The target is large ribosomal subunit protein bL21 from the Patescibacteria group.

Target sequence: MKNFAVVRLAGKQHLVSEDDTLVVDGQLASANDTITLSEVLLLVRGDNCQVGTPLVGGASVQAKILSSGKGVKIDVSKFKAKSRYRRKMGFRPIKTTLKIGKIDSQ

Starting antibody Fv, numbered sequentially along each chain: VH: QVQLVQSGAEVKKPGSSVKVSCKASGGFLSADRFSWVRQAPGQGLEYLGEVIPGFDEVNYNKKFKGRVTITADKSTSTAYMELSSLRSEDTAVYYCARLLALQRPGDPSLEYWGQGTMVTVSS VL: DVVMTQSPLSLPVTLGQPASISCRSSQSLVDEIGINHLNWFQQRPGQSPRRLIYKGSNRASGVPDRFSGSGSGTDFTLKISRVEAEDVGVYYCMQDFQLPYTFGQGTKLEIK

Folding the sequences together gives this model.
Amino acid sequence: MKNFAVVRLAGKQHLVSEDDTLVVDGQLASANDTITLSEVLLLVRGDNCQVGTPLVGGASVQAKILSSGKGVKIDVSKFKAKSRYRRKMGFRPIKTTLKIGKIDSQ
Amino acid sequence: QVQLVQSGAEVKKPGSSVKVSCKASGGFLSADRFSWVRQAPGQGLEYLGEVIPGFDEVNYNKKFKGRVTITADKSTSTAYMELSSLRSEDTAVYYCARLLALQRPGDPSLEYWGQGTMVTVSS
Amino acid sequence: DVVMTQSPLSLPVTLGQPASISCRSSQSLVDEIGINHLNWFQQRPGQSPRRLIYKGSNRASGVPDRFSGSGSGTDFTLKISRVEAEDVGVYYCMQDFQLPYTFGQGTKLEIK
Repeated sequence: MKNFAVVRLAGKQHLVSEDDTLVVDGQLASANDTITLSEVLLLVRGDNCQVGTPLVGGASVQAKILSSGKGVKIDVSKFKAKSRYRRKMGFRPIKTTLKIGKIDSQ
Repeated sequence: QVQLVQSGAEVKKPGSSVKVSCKASGGFLSADRFSWVRQAPGQGLEYLGEVIPGFDEVNYNKKFKGRVTITADKSTSTAYMELSSLRSEDTAVYYCARLLALQRPGDPSLEYWGQGTMVTVSS
Repeated sequence: DVVMTQSPLSLPVTLGQPASISCRSSQSLVDEIGINHLNWFQQRPGQSPRRLIYKGSNRASGVPDRFSGSGSGTDFTLKISRVEAEDVGVYYCMQDFQLPYTFGQGTKLEIK
């Protein structure tokens, strides 16, 4: 049974296990950087489950940036009334792909 | 503060192997990156490879892939580099370096170097 | 392998004067989002190397403001705005865009 956690990252919650690939909005760090995700809301290791209040103290999720780049174009004019003034333009938000490594506690 | 302490100098015969240790005090190794770089006397720097322990990932310079093995032991916070089939041109100071995982996006790079290990290969 | 070429290889400098070291790569080091995977290292006499600059222009932790990196793609420059006695040593550029990572030949900075 693999360890898993719920982390808060880039304004959203993500359920992750070790070795997962995760895609998030925004640029976190450069490709090939490693980063420690410290906002852990839930941690499960085997039969042990720790629920954060709001965070699980001493827990962290290790991640490596695989890539960052512009994602699929979206038409933002349809989401906001004020977008009509800016005309219809292509918008490609930055997406970051992470490899999830070890989930640490304590 | 994090310190890296490498094993002591070694004198080796051609054809033998050497294993250099690099112990990280006070730190967890999972997402940290351990790199190995060597410097022959009076020469420049040469990259050997790296390990990221928590990702079970090792990257080798293909020049050395058949002779170099890079490992890490998380329980002792120690990285290792083993070089086999030693030749006189392998005489060098071998450095380990530890690049810490970022805690937040945009944090400045934080990196520590070992003191170096002189390996002398002579018959 | 990406070849990194430094110029000059020997750099005598008067204390308090600026210094500039050039590095050229055989391939572009800029990625899709504009990050240059180019680093500068300093090695003082008898000491281990120390990273000064990462990602083309960012100073590493604890590096004085007098050090700056610039350039993009294949041409990069390390500048020291005002050389101090402690700056004596050998400076290396290094690319970490493609494996194997490679260093330049080094530039020996000396005080006149």

All structures and outcomes here are computational predictions that have not been tested by experiment.

## Round 1

With VH L29Q/L102P/P105L and VL I35V, predicted affinity rises. In CDR-H1, VH Q29 forms a hydrogen bond to target T36, where leucine had no stable contact. In CDR-H3, VH P102 keeps a backbone hydrogen bond with target T36 but loses the one with T34, consistent with proline's lack of an amide hydrogen. VH L105 still rests on target I35 but leaves L28, and VL V35 only grazes the target. The contributions cannot be separated here, and all four mutations pass into the current lead.

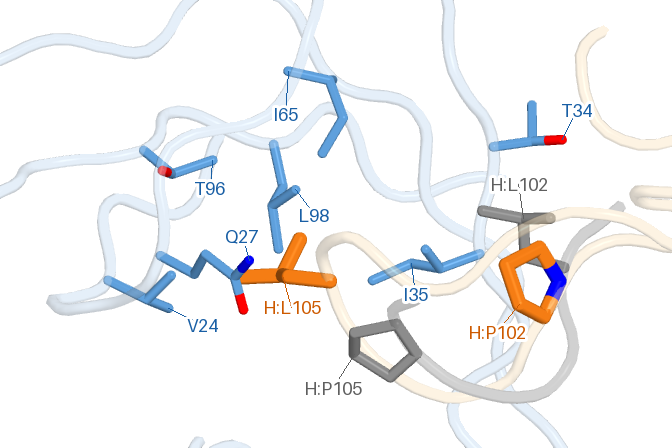
VH L102P/P105L near target T34, I35 and I65, with old side chains in gray, new ones in orange and target residues in blue. Here and below, any dashes link polar atoms that lie close in one sampled model; the text goes by what most predictions agree on, which may be fewer bonds.

## Round 2

VH S30N/G54D with VL D31F/H37Y makes predicted affinity fall sharply. In the current lead, VH S30 hydrogen bonds to target D104, and VH G54 pairs its backbone with target K102. Both replacements bond to target Q62 instead, and the pose shifts. VL F31 trades a hydrogen bond to target S30 for packing on L28, while VL Y37 settles against target S30. The new contacts apparently do not repay those lost.

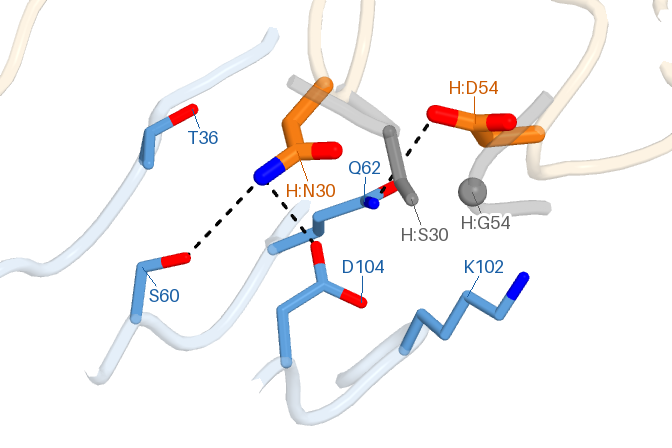
VH S30N/G54D near target S60, Q62, K102 and D104.

## Round 3

VH Q29K/P102L/L105P is combined with VL V35I, and predicted affinity falls. Three of these mutations restore starting residues. VH L102 regains its backbone bond with target T34, and VH P105 again reaches target L28. However, VH K29 does not replace glutamine's bond to target T36, and the bonds from VH A31 to target Q62 and from VH Q103 to target S38 disappear.

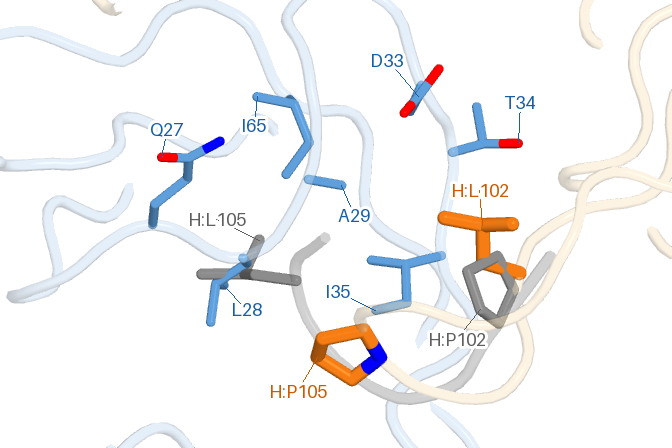
VH P102L/L105P near target L28, D33, T34 and I35.

## Round 4

For VH F55D/A101T with VL D31N, predicted affinity falls steeply. No reliable binding arrangement emerges, so only the old contacts can guide us. VH F55 in CDR-H2 lies across target Q62, A63, K64, K99 and G101, VH A101 sits against target T34 and I35, and VL D31 bonds to target S30. A small, charged aspartate is probably a poor substitute for the broad ring, though the other mutations may contribute.

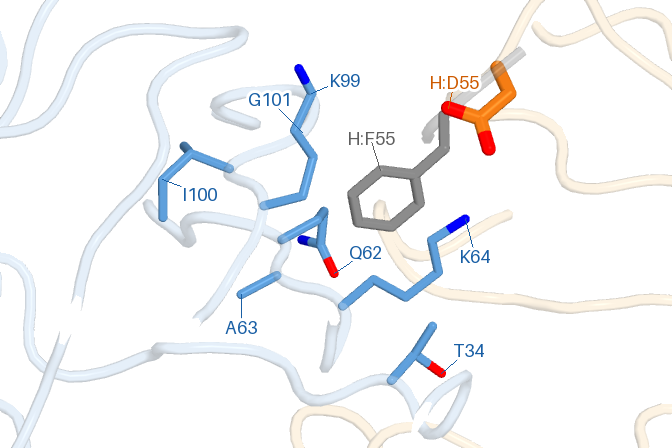
VH F55D, overlaid on the earlier pose, near target Q62, A63, K64 and G101.

## Round 5

VH F55R/L105I with VL V35I produces a large fall in predicted affinity. The antibody adopts a different pose, in which VH R55 leaves the phenylalanine's patch, forms a salt bridge with target D104 and approaches the like charge of R45. VH I105 moves from target I35 to L9, L28 and L37, and VL I35 meets target T34. A new salt bridge need not help when the surrounding interface is rearranged.

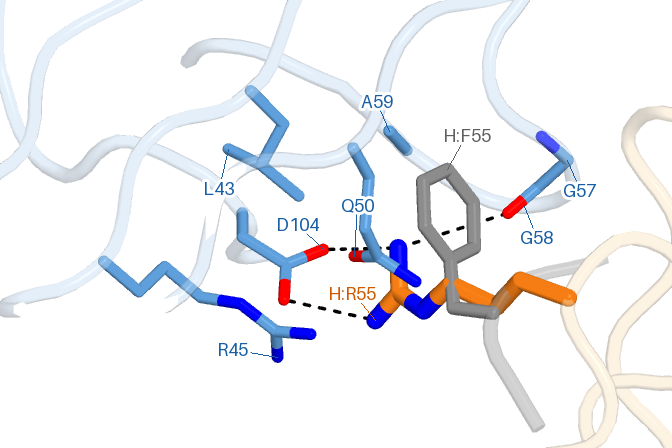
VH F55R near target R45, G57 and D104, with the old binder overlaid on the new pose.

## Round 6

When VH P102L is made alone, predicted affinity falls. Leucine adds a backbone bond with target T34 and packing on I35, so the local picture looks richer. Elsewhere, VH A31, G54 and K74 lose their links to target Q62, K102 and D104, respectively. This comparison isolates a preference for proline in the current lead, perhaps because its restricted backbone helps seat the other loops.

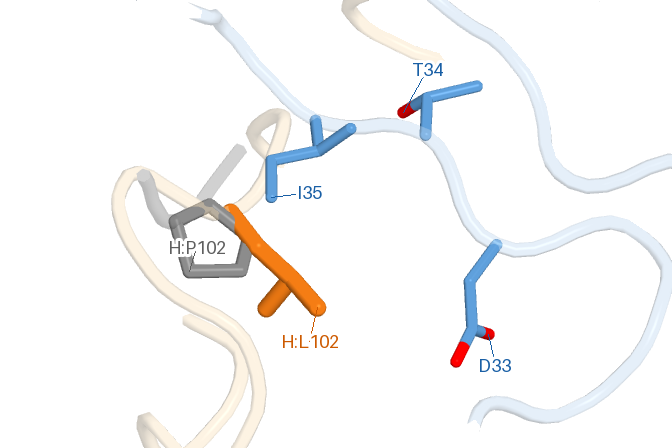
VH P102L near target D33, T34 and I35.

## Round 7

VH S30R leaves predicted affinity about the same. Serine's hydrogen bonds to target D104 give way to a salt bridge, and the arginine lies along target Q62 and K102. One polar interaction seems to substitute for another, and the current lead keeps serine.

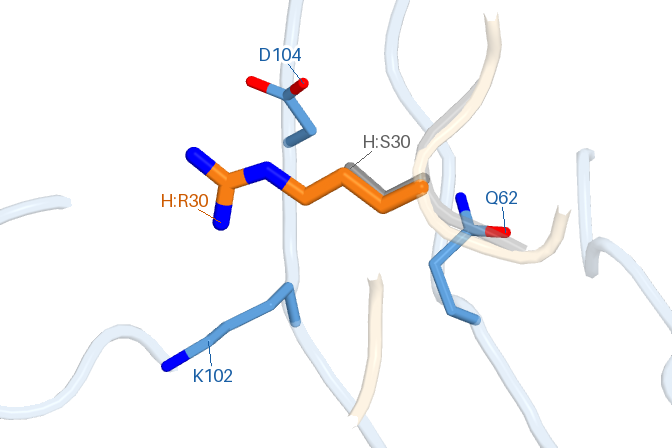
VH S30R near target Q62, K102 and D104.

## Round 8

With VH F55D/A101K/Q103N, predicted affinity falls sharply, and the complex cannot be modelled with confidence. The mutations remove the ring that covers target Q62 to K64, put a long charged residue where alanine fits against target T34 and I35, and shorten the side chain that bonds to target S38. Having also appeared in round 4, VH F55D is a likely contributor, although neither round isolates it.

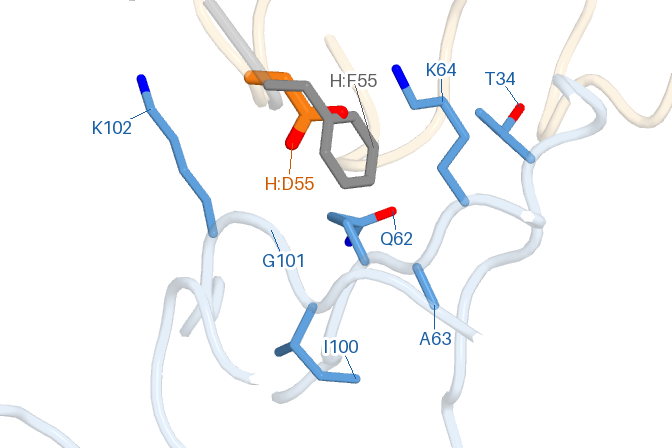
VH F55D, overlaid on the earlier pose, near target Q62, A63, K64 and K102.

## Round 9

After the single mutation VH E111M, predicted affinity rises. Neither residue at this CDR-H3 position makes a lasting contact with the target. Elsewhere, the backbone of VH P53 gains a hydrogen bond to target K102, while VH K74 loses its salt bridge with target D104. These contacts do not clearly explain the gain. VH M111 joins the current lead.

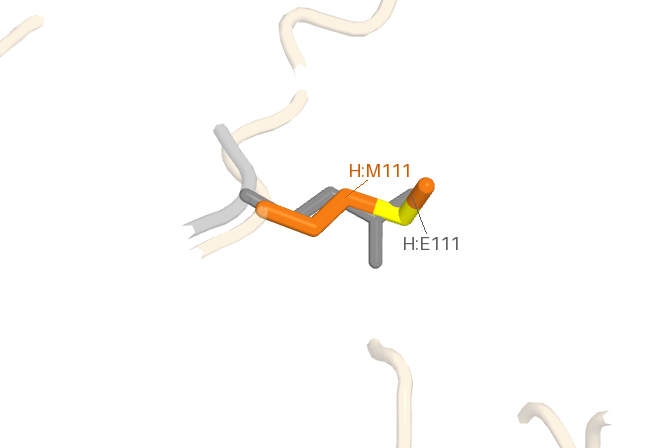
VH E111M, with no target residue close enough to be drawn.

## Round 10

VH G54Q/E57D is paired with VL I33L/V35K, and predicted affinity falls far. VH Q54 loses the backbone bond with target K102, as aspartate did in round 2, suggesting that this loop benefits from glycine's conformational freedom. VH D57 preserves the salt bridge with target K64. VL L33 shifts from target L28 and A29 to Q27 and S68, and VL K35 makes only glancing contact. The bond from VH S30 to target D104 is also lost.

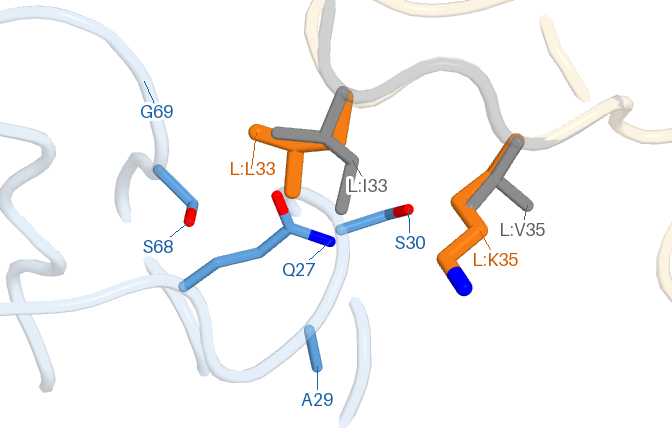
VL I33L/V35K near target Q27, S30 and S68, with the old binder overlaid on the new pose.

## Round 11

VH A101L/L105K with VL E32D/Y101L brings a steep fall in predicted affinity. VH L105 packs against target I35 and I65, whereas lysine finds no steady partner, plausibly because its charge suits that hydrophobic surface poorly. The bulkier VH L101 keeps target T34 but loses I35. Both VL positions have little contact before or after, which points toward the VH mutations without proving them responsible.

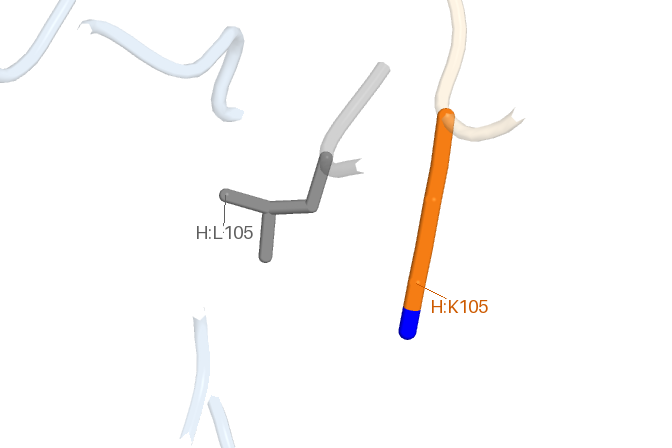
VH L105K, with the old binder overlaid on the new pose and no target residue close enough to be drawn.

## Round 12

With VH P53E/F55L/P102L, predicted affinity holds roughly level. VH E53 replaces a backbone bond to target K102 with a salt bridge. VH L55 covers less than phenylalanine but retains target A63 and K64, and VH L102 again pairs with target T34 and T36. Since VH P102L alone was unfavorable in round 6, something here may compensate, possibly the salt bridge. The current lead is unchanged.

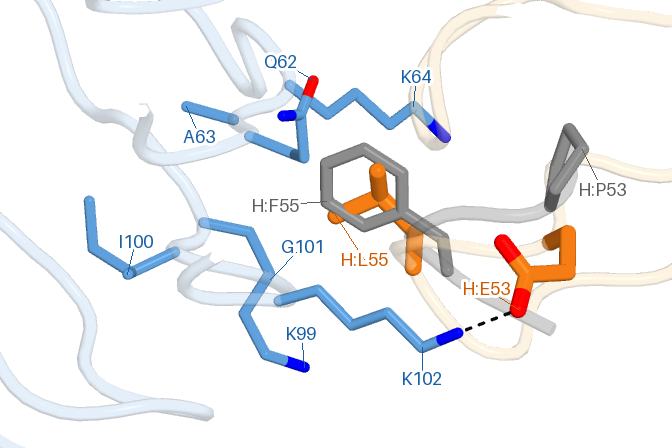
VH P53E/F55L near target A63, K64 and K102.

## Round 13

VH P53K/L105P with VL V35I/N36S has little effect on predicted affinity. VH K53 loses the bond to target K102, while VH P105 keeps target I35 and exchanges I65 for L28. Unlike lysine, proline preserves nonpolar packing here, which may explain why it is tolerated. The two VL positions have little or no contact with the target. None of these mutations is kept.

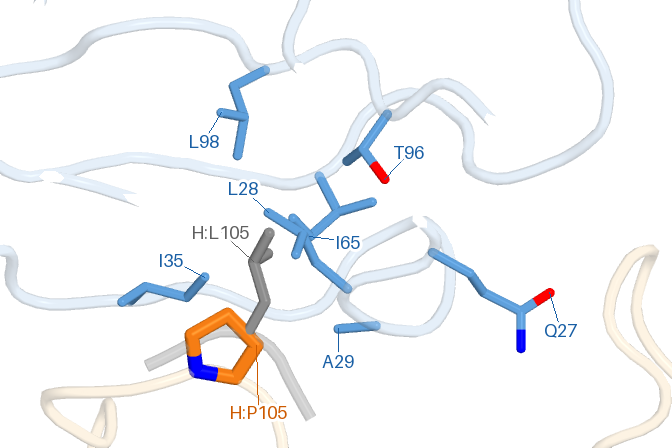
VH L105P near target L28, I35 and I65.

## Round 14

For VH S30M/R33G/F55R, predicted affinity falls sharply, and no dependable pose is found. In the current lead, VH S30 bonds to target D104, VH R33 bonds to target N32, and VH F55 covers the patch around target A63. The new side chains are poorly equipped for those roles. Every charged replacement of VH F55 so far accompanies a large loss, though always alongside other mutations.

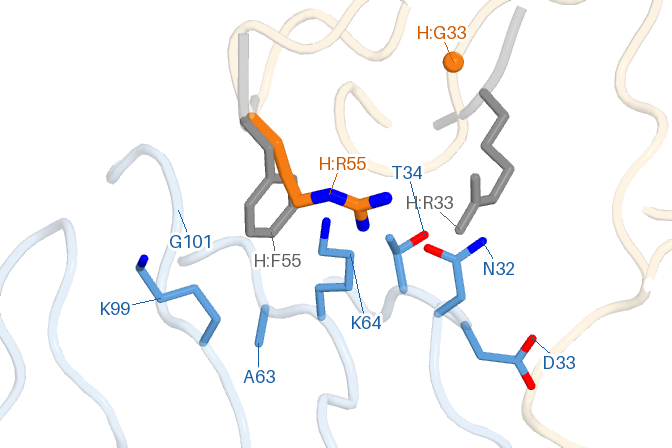
VH R33G/F55R, overlaid on the earlier pose, near target N32, A63 and K64.

## Round 15

VH P53H/L110E is combined with VL L99T, and predicted affinity rises. Where proline offered only a backbone bond, VH H53 both hydrogen bonds to target K102 and packs against it. VH I52 also gains contact with target T34, although VH D56 now lies near the like charge of target E18. VH 110 and VL 99 have no stable target contact before or after, so histidine is the most direct explanation, but it is not isolated. All three mutations enter the current lead.

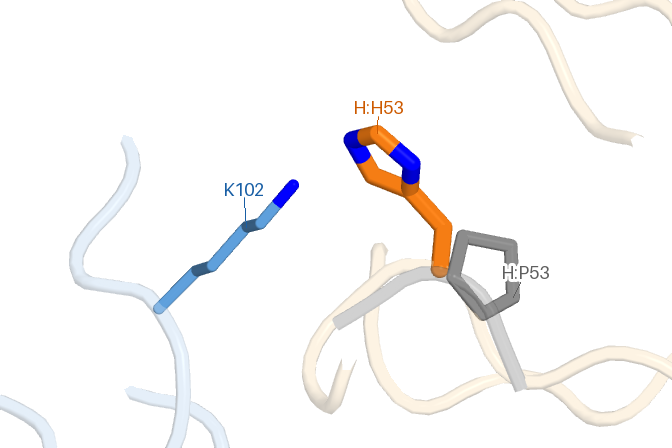
VH P53H beside target K102.

## Round 16

VH Q103I leaves predicted affinity essentially unchanged. Glutamine's hydrogen bond to target S38 is lost, and isoleucine merely brushes target I35, T36 and S38. The bond appears to contribute little, perhaps because water can satisfy the same groups. The current lead retains glutamine.

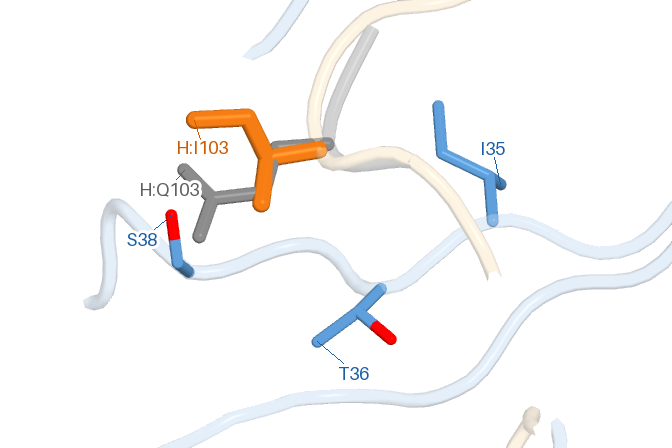
VH Q103I near target I35, T36 and S38.

## Round 17

With VH Q29P/H53P and VL V35I, predicted affinity falls. VH Q29 packs against target T36 and bonds to S60, and VH H53 engages target K102, but the prolines make only faint contacts. VL 35 remains marginal with either residue. The loss of the two polar side chains is the likeliest cause, though their shares are unknown, and the mutations are discarded.

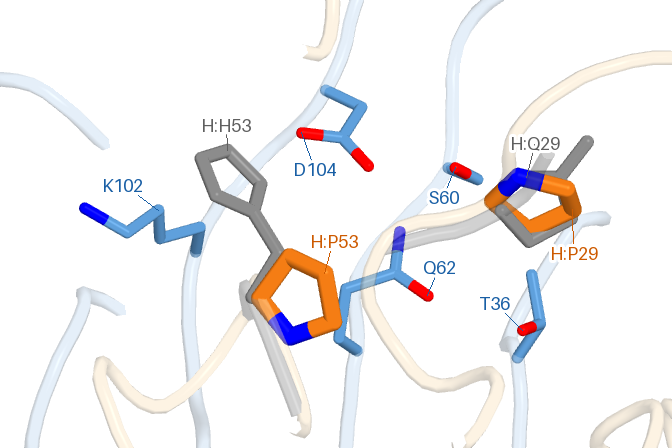
VH Q29P/H53P near target T36, S60 and K102.

## The resulting design

The best design comes from round 15 and carries VH L29Q/P53H/L102P/P105L/L110E/E111M and VL I35V/L99T. Its predicted affinity is far above that of the starting antibody, and its interface is modelled with confidence.

Final sequence: VH: QVQLVQSGAEVKKPGSSVKVSCKASGGFQSADRFSWVRQAPGQGLEYLGEVIHGFDEVNYNKKFKGRVTITADKSTSTAYMELSSLRSEDTAVYYCARLLAPQRLGDPSEMYWGQGTMVTVSS VL: DVVMTQSPLSLPVTLGQPASISCRSSQSLVDEIGVNHLNWFQQRPGQSPRRLIYKGSNRASGVPDRFSGSGSGTDFTLKISRVEAEDVGVYYCMQDFQTPYTFGQGTKLEIK

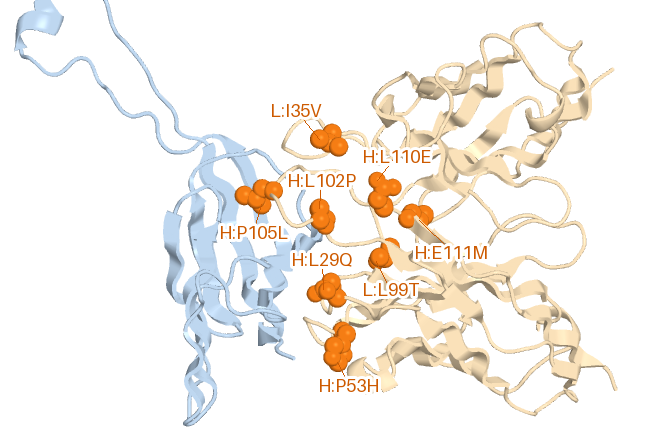
The final complex, with the target in pale blue, the binder in pale orange and side chains that differ from the start as orange spheres.

The predictions favor a binder that grips the target's strands mainly through VH. In CDR-H2, they favor a nonpolar side chain at VH 55 over target A63 and K64, with VH G54 and H53 engaging target K102 and an acidic VH 57 beside target K64. In CDR-H3, the preferred pattern is a small VH A101 against target T34 and I35, VH P102 pairing with the backbone of target T36, and a nonpolar VH 105 on target I35. CDR-H1 supplies polar contacts, from VH Q29 to target S60, VH R33 to target N32, and serine or arginine at VH 30 to target D104. VL D31 and I33 add support along the target loop from L28 to S30.

The predictions argue against a charge at VH 55, lysine at VH 105, and larger residues at VH 54 or 101, although each warning rests on combined mutations. They also give no reason to pursue an extra local contact at the cost of hydrogen bonds made by the neighboring loops.